Target, a pyridoxamine 5'-phosphate oxidase N-terminal domain-containing protein from Actinomycetes (possibly one domain of it): MTAEVLKNAENPKGTSAFIFSQTAPGPTQPWGWAENLLKSASTYWLVTTSPDGRPHSRPLWGIWQRNTFWFSSQNRCGEFLKVNPRASVNLQVGEDVVMVEGSCSRVIGDDINVLAEGVGVKYDWELSVSEDRVHTRFGQSAPVFRLNPERIYGWAGIAGWESATRWDFPQS

Starting nanobody: QLQLVESGGGLVQAGGSMRLSCAASRNIADFNMGWHRQAPGKQRELVAKIGISITEYADSVKGRFTISRDNTKNTVYLQMNSLKVEDTAVYYCAAFDISSKEKYWGQGTQVTVSS

Predicted structure:
Amino acid sequence: MTAEVLKNAENPKGTSAFIFSQTAPGPTQPWGWAENLLKSASTYWLVTTSPDGRPHSRPLWGIWQRNTFWFSSQNRCGEFLKVNPRASVNLQVGEDVVMVEGSCSRVIGDDINVLAEGVGVKYDWELSVSEDRVHTRFGQSAPVFRLNPERIYGWAGIAGWESATRWDFPQS
Amino acid sequence: QLQLVESGGGLVQAGGSMRLSCAASRNIADFNMGWHRQAPGKQRELVAKIGISITEYADSVKGRFTISRDNTKNTVYLQMNSLKVEDTAVYYCAAFDISSKEKYWGQGTQVTVSS
Repeated sequence: MTAEVLKNAENPKGTSAFIFSQTAPGPTQPWGWAENLLKSASTYWLVTTSPDGRPHSRPLWGIWQRNTFWFSSQNRCGEFLKVNPRASVNLQVGEDVVMVEGSCSRVIGDDINVLAEGVGVKYDWELSVSEDRVHTRFGQSAPVFRLNPERIYGWAGIAGWESATRWDFPQS
Repeated sequence: QLQLVESGGGLVQAGGSMRLSCAASRNIADFNMGWHRQAPGKQRELVAKIGISITEYADSVKGRFTISRDNTKNTVYLQMNSLKVEDTAVYYCAAFDISSKEKYWGQGTQVTVSS
């Protein structure tokens, strides 16, 4: 069994994240809270690194499934990820925040349908699959990527910064 | 609940230009917005749609029409250039709420292109 399969079968355990000035652990957010935000957020911000080390951030659509983040993106992001596959994906809904750190890989074959079908349902935007890319109804196309999480941080605005929680995902 | 009100339609000569507006009753930042049209005796068809980082156009209008949005004014626009008689239709604003998956329609505005 791969580490990815084992990760998908078990919810990650949350521990206090000392992101703010606190010096003692506080109550954690349950994983279901973070997972619901990852599934339901409309816009995500992807951060990649250019070959010369410059951070690059852009908004995009995405699908959370199989404990990974699926997205498509044109040219520039794909070229940066070839050199440095490390990335983050961040979201905010109201005052609630989730931040994902991990590594990206290009998706080929049947798994492209995870994104194509997900975007169709979530965003009402028709995508077809050919040549290991997704295609819009009127001819735009893009490669598909997945971000495999290594760690996730989150906090709920109503619960305050002391609720900051970290979830670690085992690496193989 | 979202209400959409179109304006800017009317009569225009072929080759002319016209700008349609769609005012939304609340914030539309998390909506996919679009314009559809229905010519007499025809089915309603997609003209253009706009998401956060992507726009799409029907082949019949590509290069002539431009969809845009101003989220600070809760308004979506359709700039129509090089109009043809075939563009004559009732134009409808549409919205898709990404979170609830609800769809909303305006009442429509008539565009008539004379030769």

The site centres on the target's aromatic W61, Y123, W125 and F138, with polar partners at S42, T43, D124, T136 and Q140. The nanobody reaches it with all three binding loops, CDR1, CDR2 and CDR3. Residues are numbered sequentially along each chain, not by an antibody scheme.

All structures and outcomes here are computed, and none has been checked by experiment. Each candidate swaps binder residues in the reference, the best design so far, and is compared with it.

## Candidate 1: F31S and N32S

What happens when F31S and N32S put two serines into CDR1?

Result: The pair is predicted to be very helpful and enters the reference. Position 31 has no stable target contact before or after. S32 still rests against the target's W61 and W125, though here it lacks asparagine's hydrogen bond to the Y123 backbone. Binder D30 gains packing against target S42, and binder I52 against target L60. Smaller side chains may let the loops settle better, but neither swap can be credited alone.

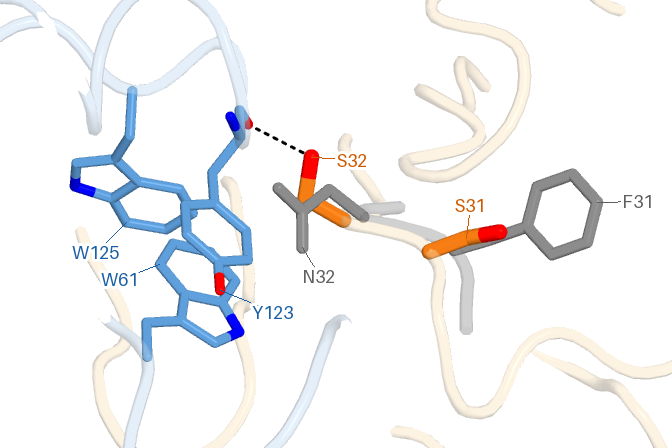
F31S and N32S near target W61, Y123 and W125, with old side chains gray, new ones orange and target residues blue. The close-ups each come from a single predicted structure, whose polar contacts are dashed; the text follows the consensus of the predictions, so the two can differ.

## Candidate 2: D30H and I52V

How does D30H in CDR1 fare alongside I52V in CDR2?

Result: Together they are predicted to be very harmful. H30 hydrogen bonds to target T43 as well as S42, and V52 keeps isoleucine's partners, while binder S32 loses touch with target W125. These contacts do not clearly explain so large a setback.

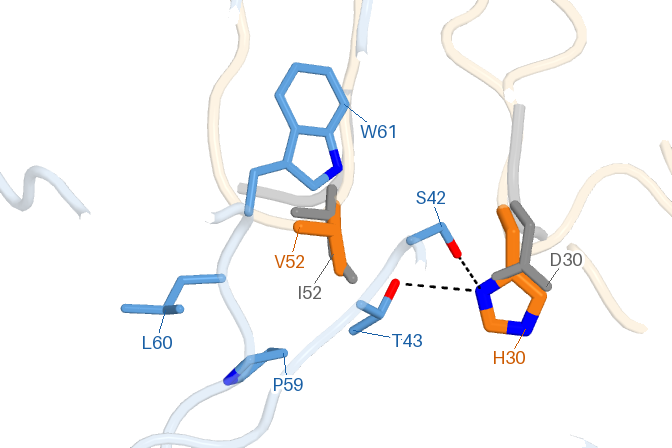
D30H and I52V beside target S42, T43, P59, L60 and W61.

## Candidate 3: M33V

What does M33V, a shorter, branched side chain in CDR1, do?

Result: The swap is predicted to be helpful, and it is carried forward. Neither residue makes lasting contact with the target, though the binder's framework L46 now meets target R137. The benefit may be indirect, with valine supporting the loop from within the nanobody.

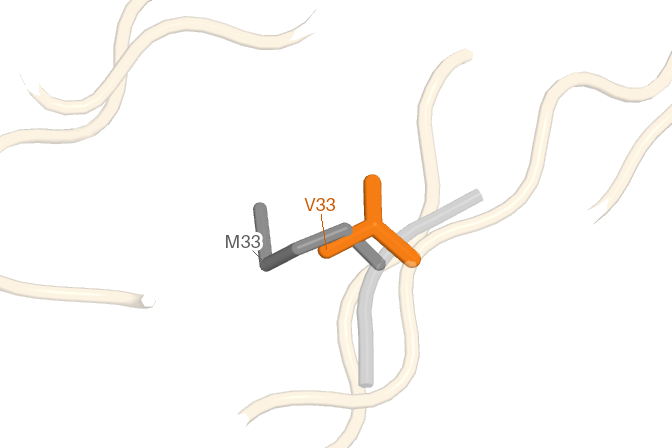
M33V, with no target residue close enough to draw.

## Candidate 4: I50Y and G51F

What if I50Y and G51F bring two aromatic rings into CDR2?

Result: This is predicted to be very harmful. I50 only grazes target W125, and G51 only grazes W61 and W125. After the swaps, the binder cannot be placed reliably on the target. The rings may crowd the loop, but their separate effects are unknown.

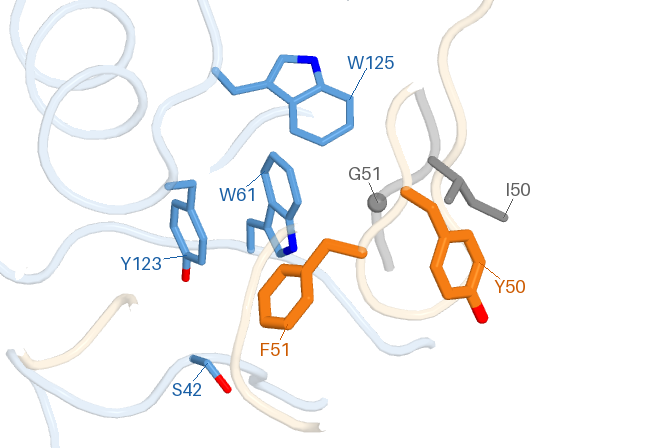
I50Y and G51F with target S42, W61, Y123 and W125.

## Candidate 5: I52W

How does CDR2 respond to I52W alone?

Result: Tryptophan here is predicted to be very harmful. I52 lies against target T43, L60 and W61, whereas W52 trades L60 for P59. Nearby, binder I54 loses target Q140. The broad ring probably shifts the loop, and a new salt bridge from binder K49 to target D124 does not make up for it.

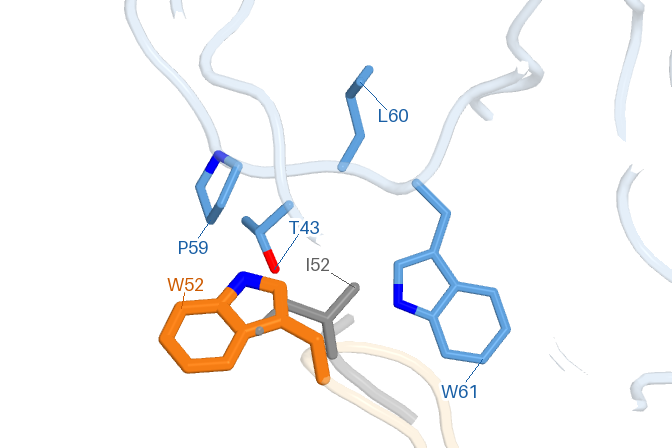
I52W against target T43, P59, L60 and W61.

## Candidate 6: I50W

And if the tryptophan goes two positions earlier, as I50W?

Result: The change is predicted to be very harmful. Both side chains merely brush target W125, so the added bulk buys no real packing. Binder D30 and L46 lose their packing against target S42 and R137 respectively, suggesting a disturbance that spreads across the interface.

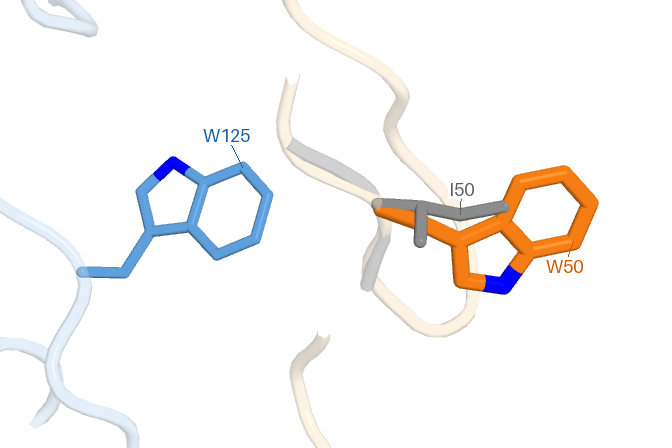
I50W next to target W125.

## Candidate 7: S32V and I50L

What follows from S32V in CDR1 with I50L in CDR2?

Result: The combination is predicted to be harmful. V32 touches target W61 and W125, where serine in this reference touches only W125, and L50 stays at the fringe of W125. The packing of binder D30 on target S42 and binder L46 on target R137 is again lost. That may outweigh the local gain, and either swap could be responsible.

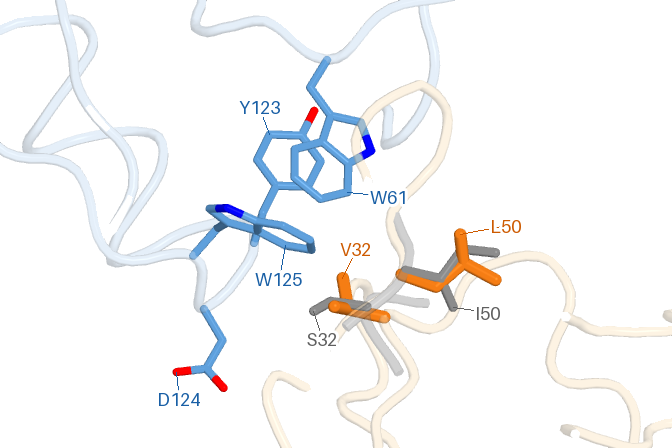
S32V and I50L near target W61, Y123, D124 and W125.

## Candidate 8: I54L

I54L moves a side-chain branch in CDR2; what is the effect?

Result: It is predicted to be very harmful. I54 contacts target W125 and Q140, while leucine keeps only W125. Binder E56 also slips off W125. The two isomers are alike in size and hydrophobicity, so shape is the likely cause.

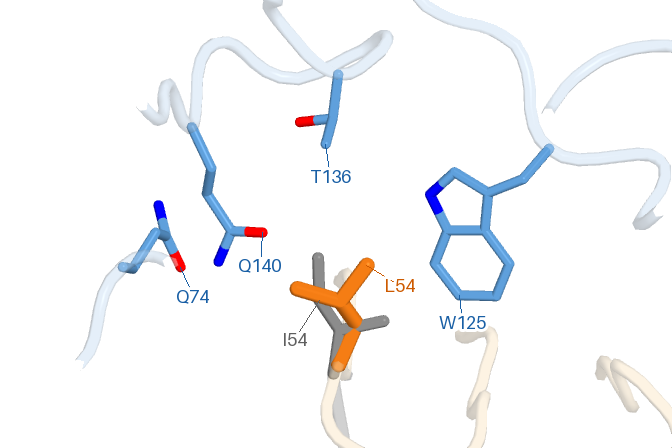
I54L among target Q74, W125, T136 and Q140.

## Candidate 9: I54T

What about I54T, which branches where isoleucine does?

Result: Threonine too is predicted to be very harmful. Like leucine, it holds target W125 and loses Q140. It is shorter and more polar than isoleucine, so the position seems to need early branching and nonpolar reach together.

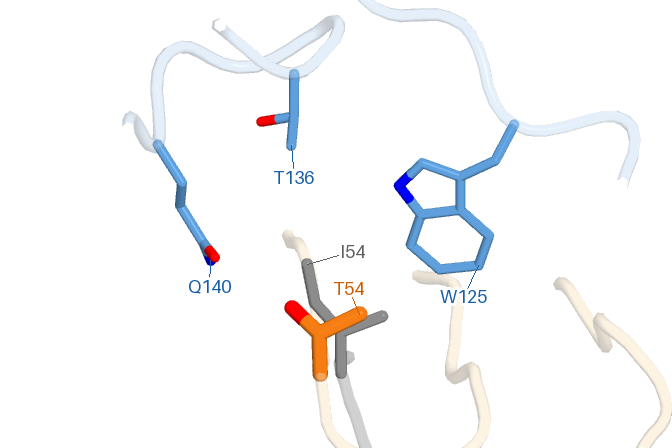
I54T with target W125, T136 and Q140.

## Candidate 10: I52V and I98L

How do two conservative swaps, I52V in CDR2 and I98L in CDR3, turn out?

Result: They are predicted to be harmful as a pair. Position 52 still meets target T43, L60 and W61, and position 98 still meets S42 and Y123. The unchanged contacts leave the decline unexplained.

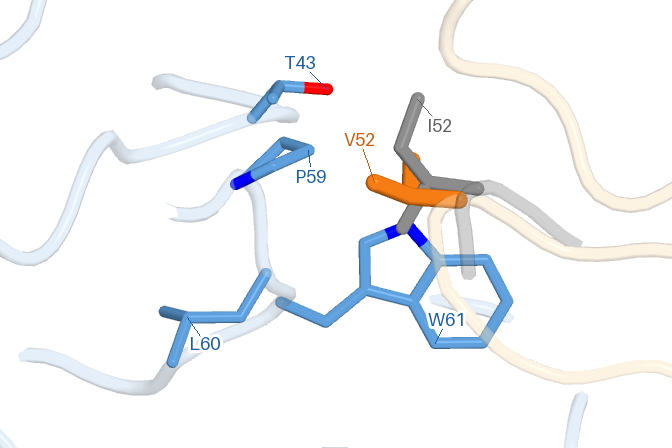
I52V beside target T43, P59, L60 and W61.

## Candidate 11: F96W and K101P

What comes of making F96W and K101P in CDR3?

Result: The double swap is predicted to be very harmful. In the reference, F96 sits against target Y123 and D124, and K101 skims V121. The candidate has no dependable placement. A larger ring could disrupt the packing, or proline could bend the loop.

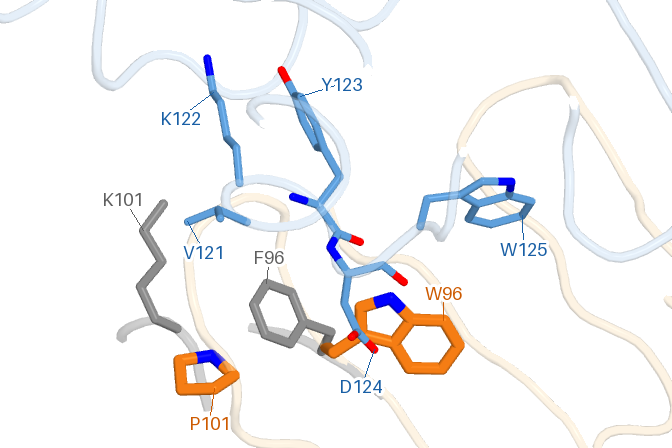
F96W and K101P, laid onto the reference's pose, near target V121, Y123 and D124.

## Candidate 12: E56D

What happens when E56D shortens an acidic CDR2 side chain by one carbon?

Result: Aspartate is predicted to be helpful and joins the reference. Glutamate lies against target W125, T136 and F138 and hydrogen bonds to T136. Aspartate gives up W125, keeps the rest, and adds hydrogen bonds to Q140 and the backbone of R137 and F138. Binder K49 also gains a salt bridge to target D124. The shorter chain appears to put the same charge where this target loop can better engage it.

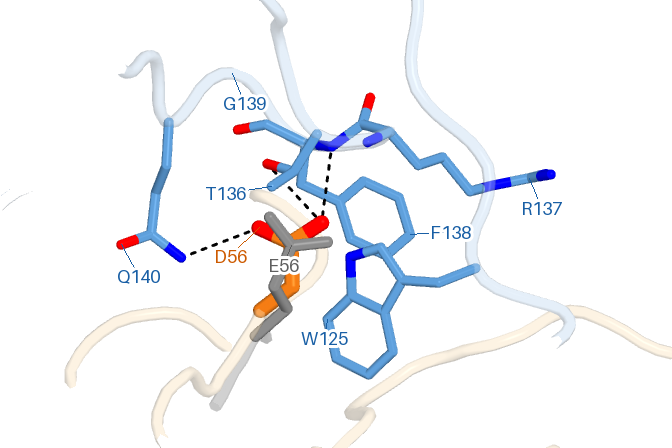
E56D with target W125 and the stretch from T136 to Q140.

## Candidate 13: D56W

How does the same position take an aromatic ring, D56W?

Result: This swap is predicted to be very harmful. Tryptophan retains only the packing on target F138 and makes none of aspartate's hydrogen bonds, while binder A58 loses F138. Nonpolar surface apparently cannot replace a well-placed carboxylate here.

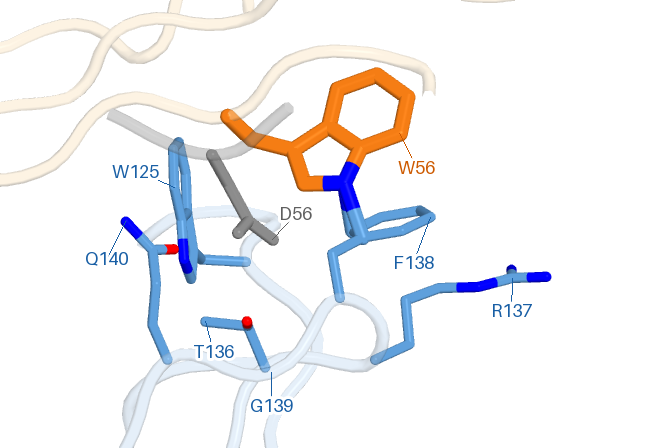
D56W near target T136, R137, F138 and Q140.

## Candidate 14: G51P and T55M

Where do G51P and T55M, both in CDR2, leave the design?

Result: Jointly they are predicted to be very harmful. G51 lightly touches target W61 and W125, and T55 hydrogen bonds through its backbone to target Q140. With the swaps, no trustworthy bound arrangement emerges. Proline may forbid a loop shape that glycine allows, though methionine could contribute too.

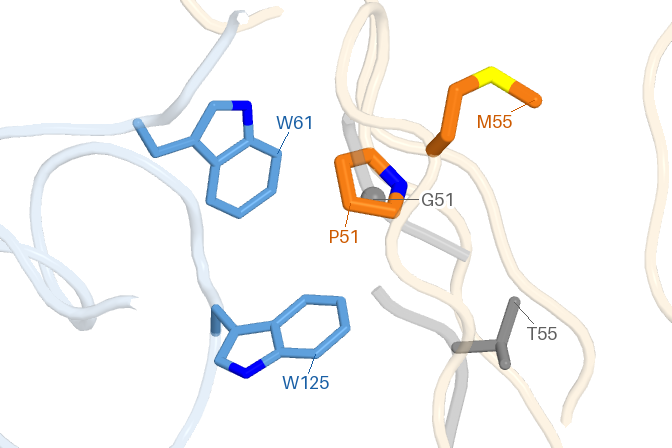
G51P and T55M with target W61 and W125.

## Candidate 15: K49H

What does K49H do at the start of CDR2?

Result: It is predicted to be harmless, with about the same outcome, so the reference keeps lysine. Histidine loses the salt bridge and backbone hydrogen bond to target D124 but stays against W125, which binder D56 now also touches. Either those polar links add little or the packing compensates.

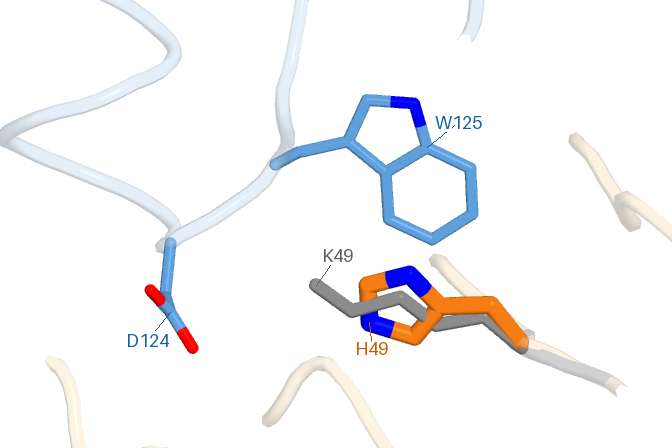
K49H beside target D124 and W125.

## What this target wants

The best design carries F31S, N32S, M33V and E56D: QLQLVESGGGLVQAGGSMRLSCAASRNIADSSVGWHRQAPGKQRELVAKIGISITDYADSVKGRFTISRDNTKNTVYLQMNSLKVEDTAVYYCAAFDISSKEKYWGQGTQVTVSS

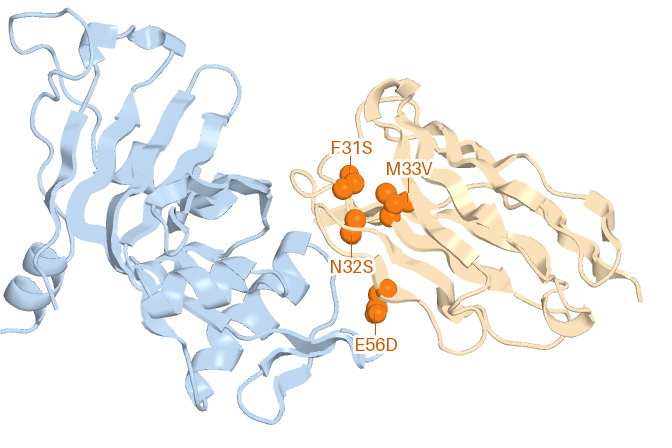
The final complex, with the target pale blue, the binder pale orange and side chains that differ from the start as orange spheres.

This design is predicted to be far better than the start, and its interface is modelled with confidence. The predictions favor compact binder side chains around target W61 and W125: serine at 32, introduced together with serine at 31, and isoleucine at 52 and 54. The evidence for isoleucine is clearest at 54, although its contact with target Q140 is absent from the final model and may not be the whole reason. Away from the target, valine is preferred to methionine at 33.

For the target's T136 to Q140 stretch, the predictions favor a short hydrogen-bonding acid, the binder's D56. Elsewhere, binder D30 bonds to target S42 and T43, binder F96 and I98 cover target Y123, and binder K49 and K103 pair with target D124, though histidine serves about as well at 49.

The predictions disfavor tryptophan at binder positions 50, 52 and 56, and leucine or threonine at 54. They also suggest keeping G51, F96 and K101, although these are only ever changed in paired swaps.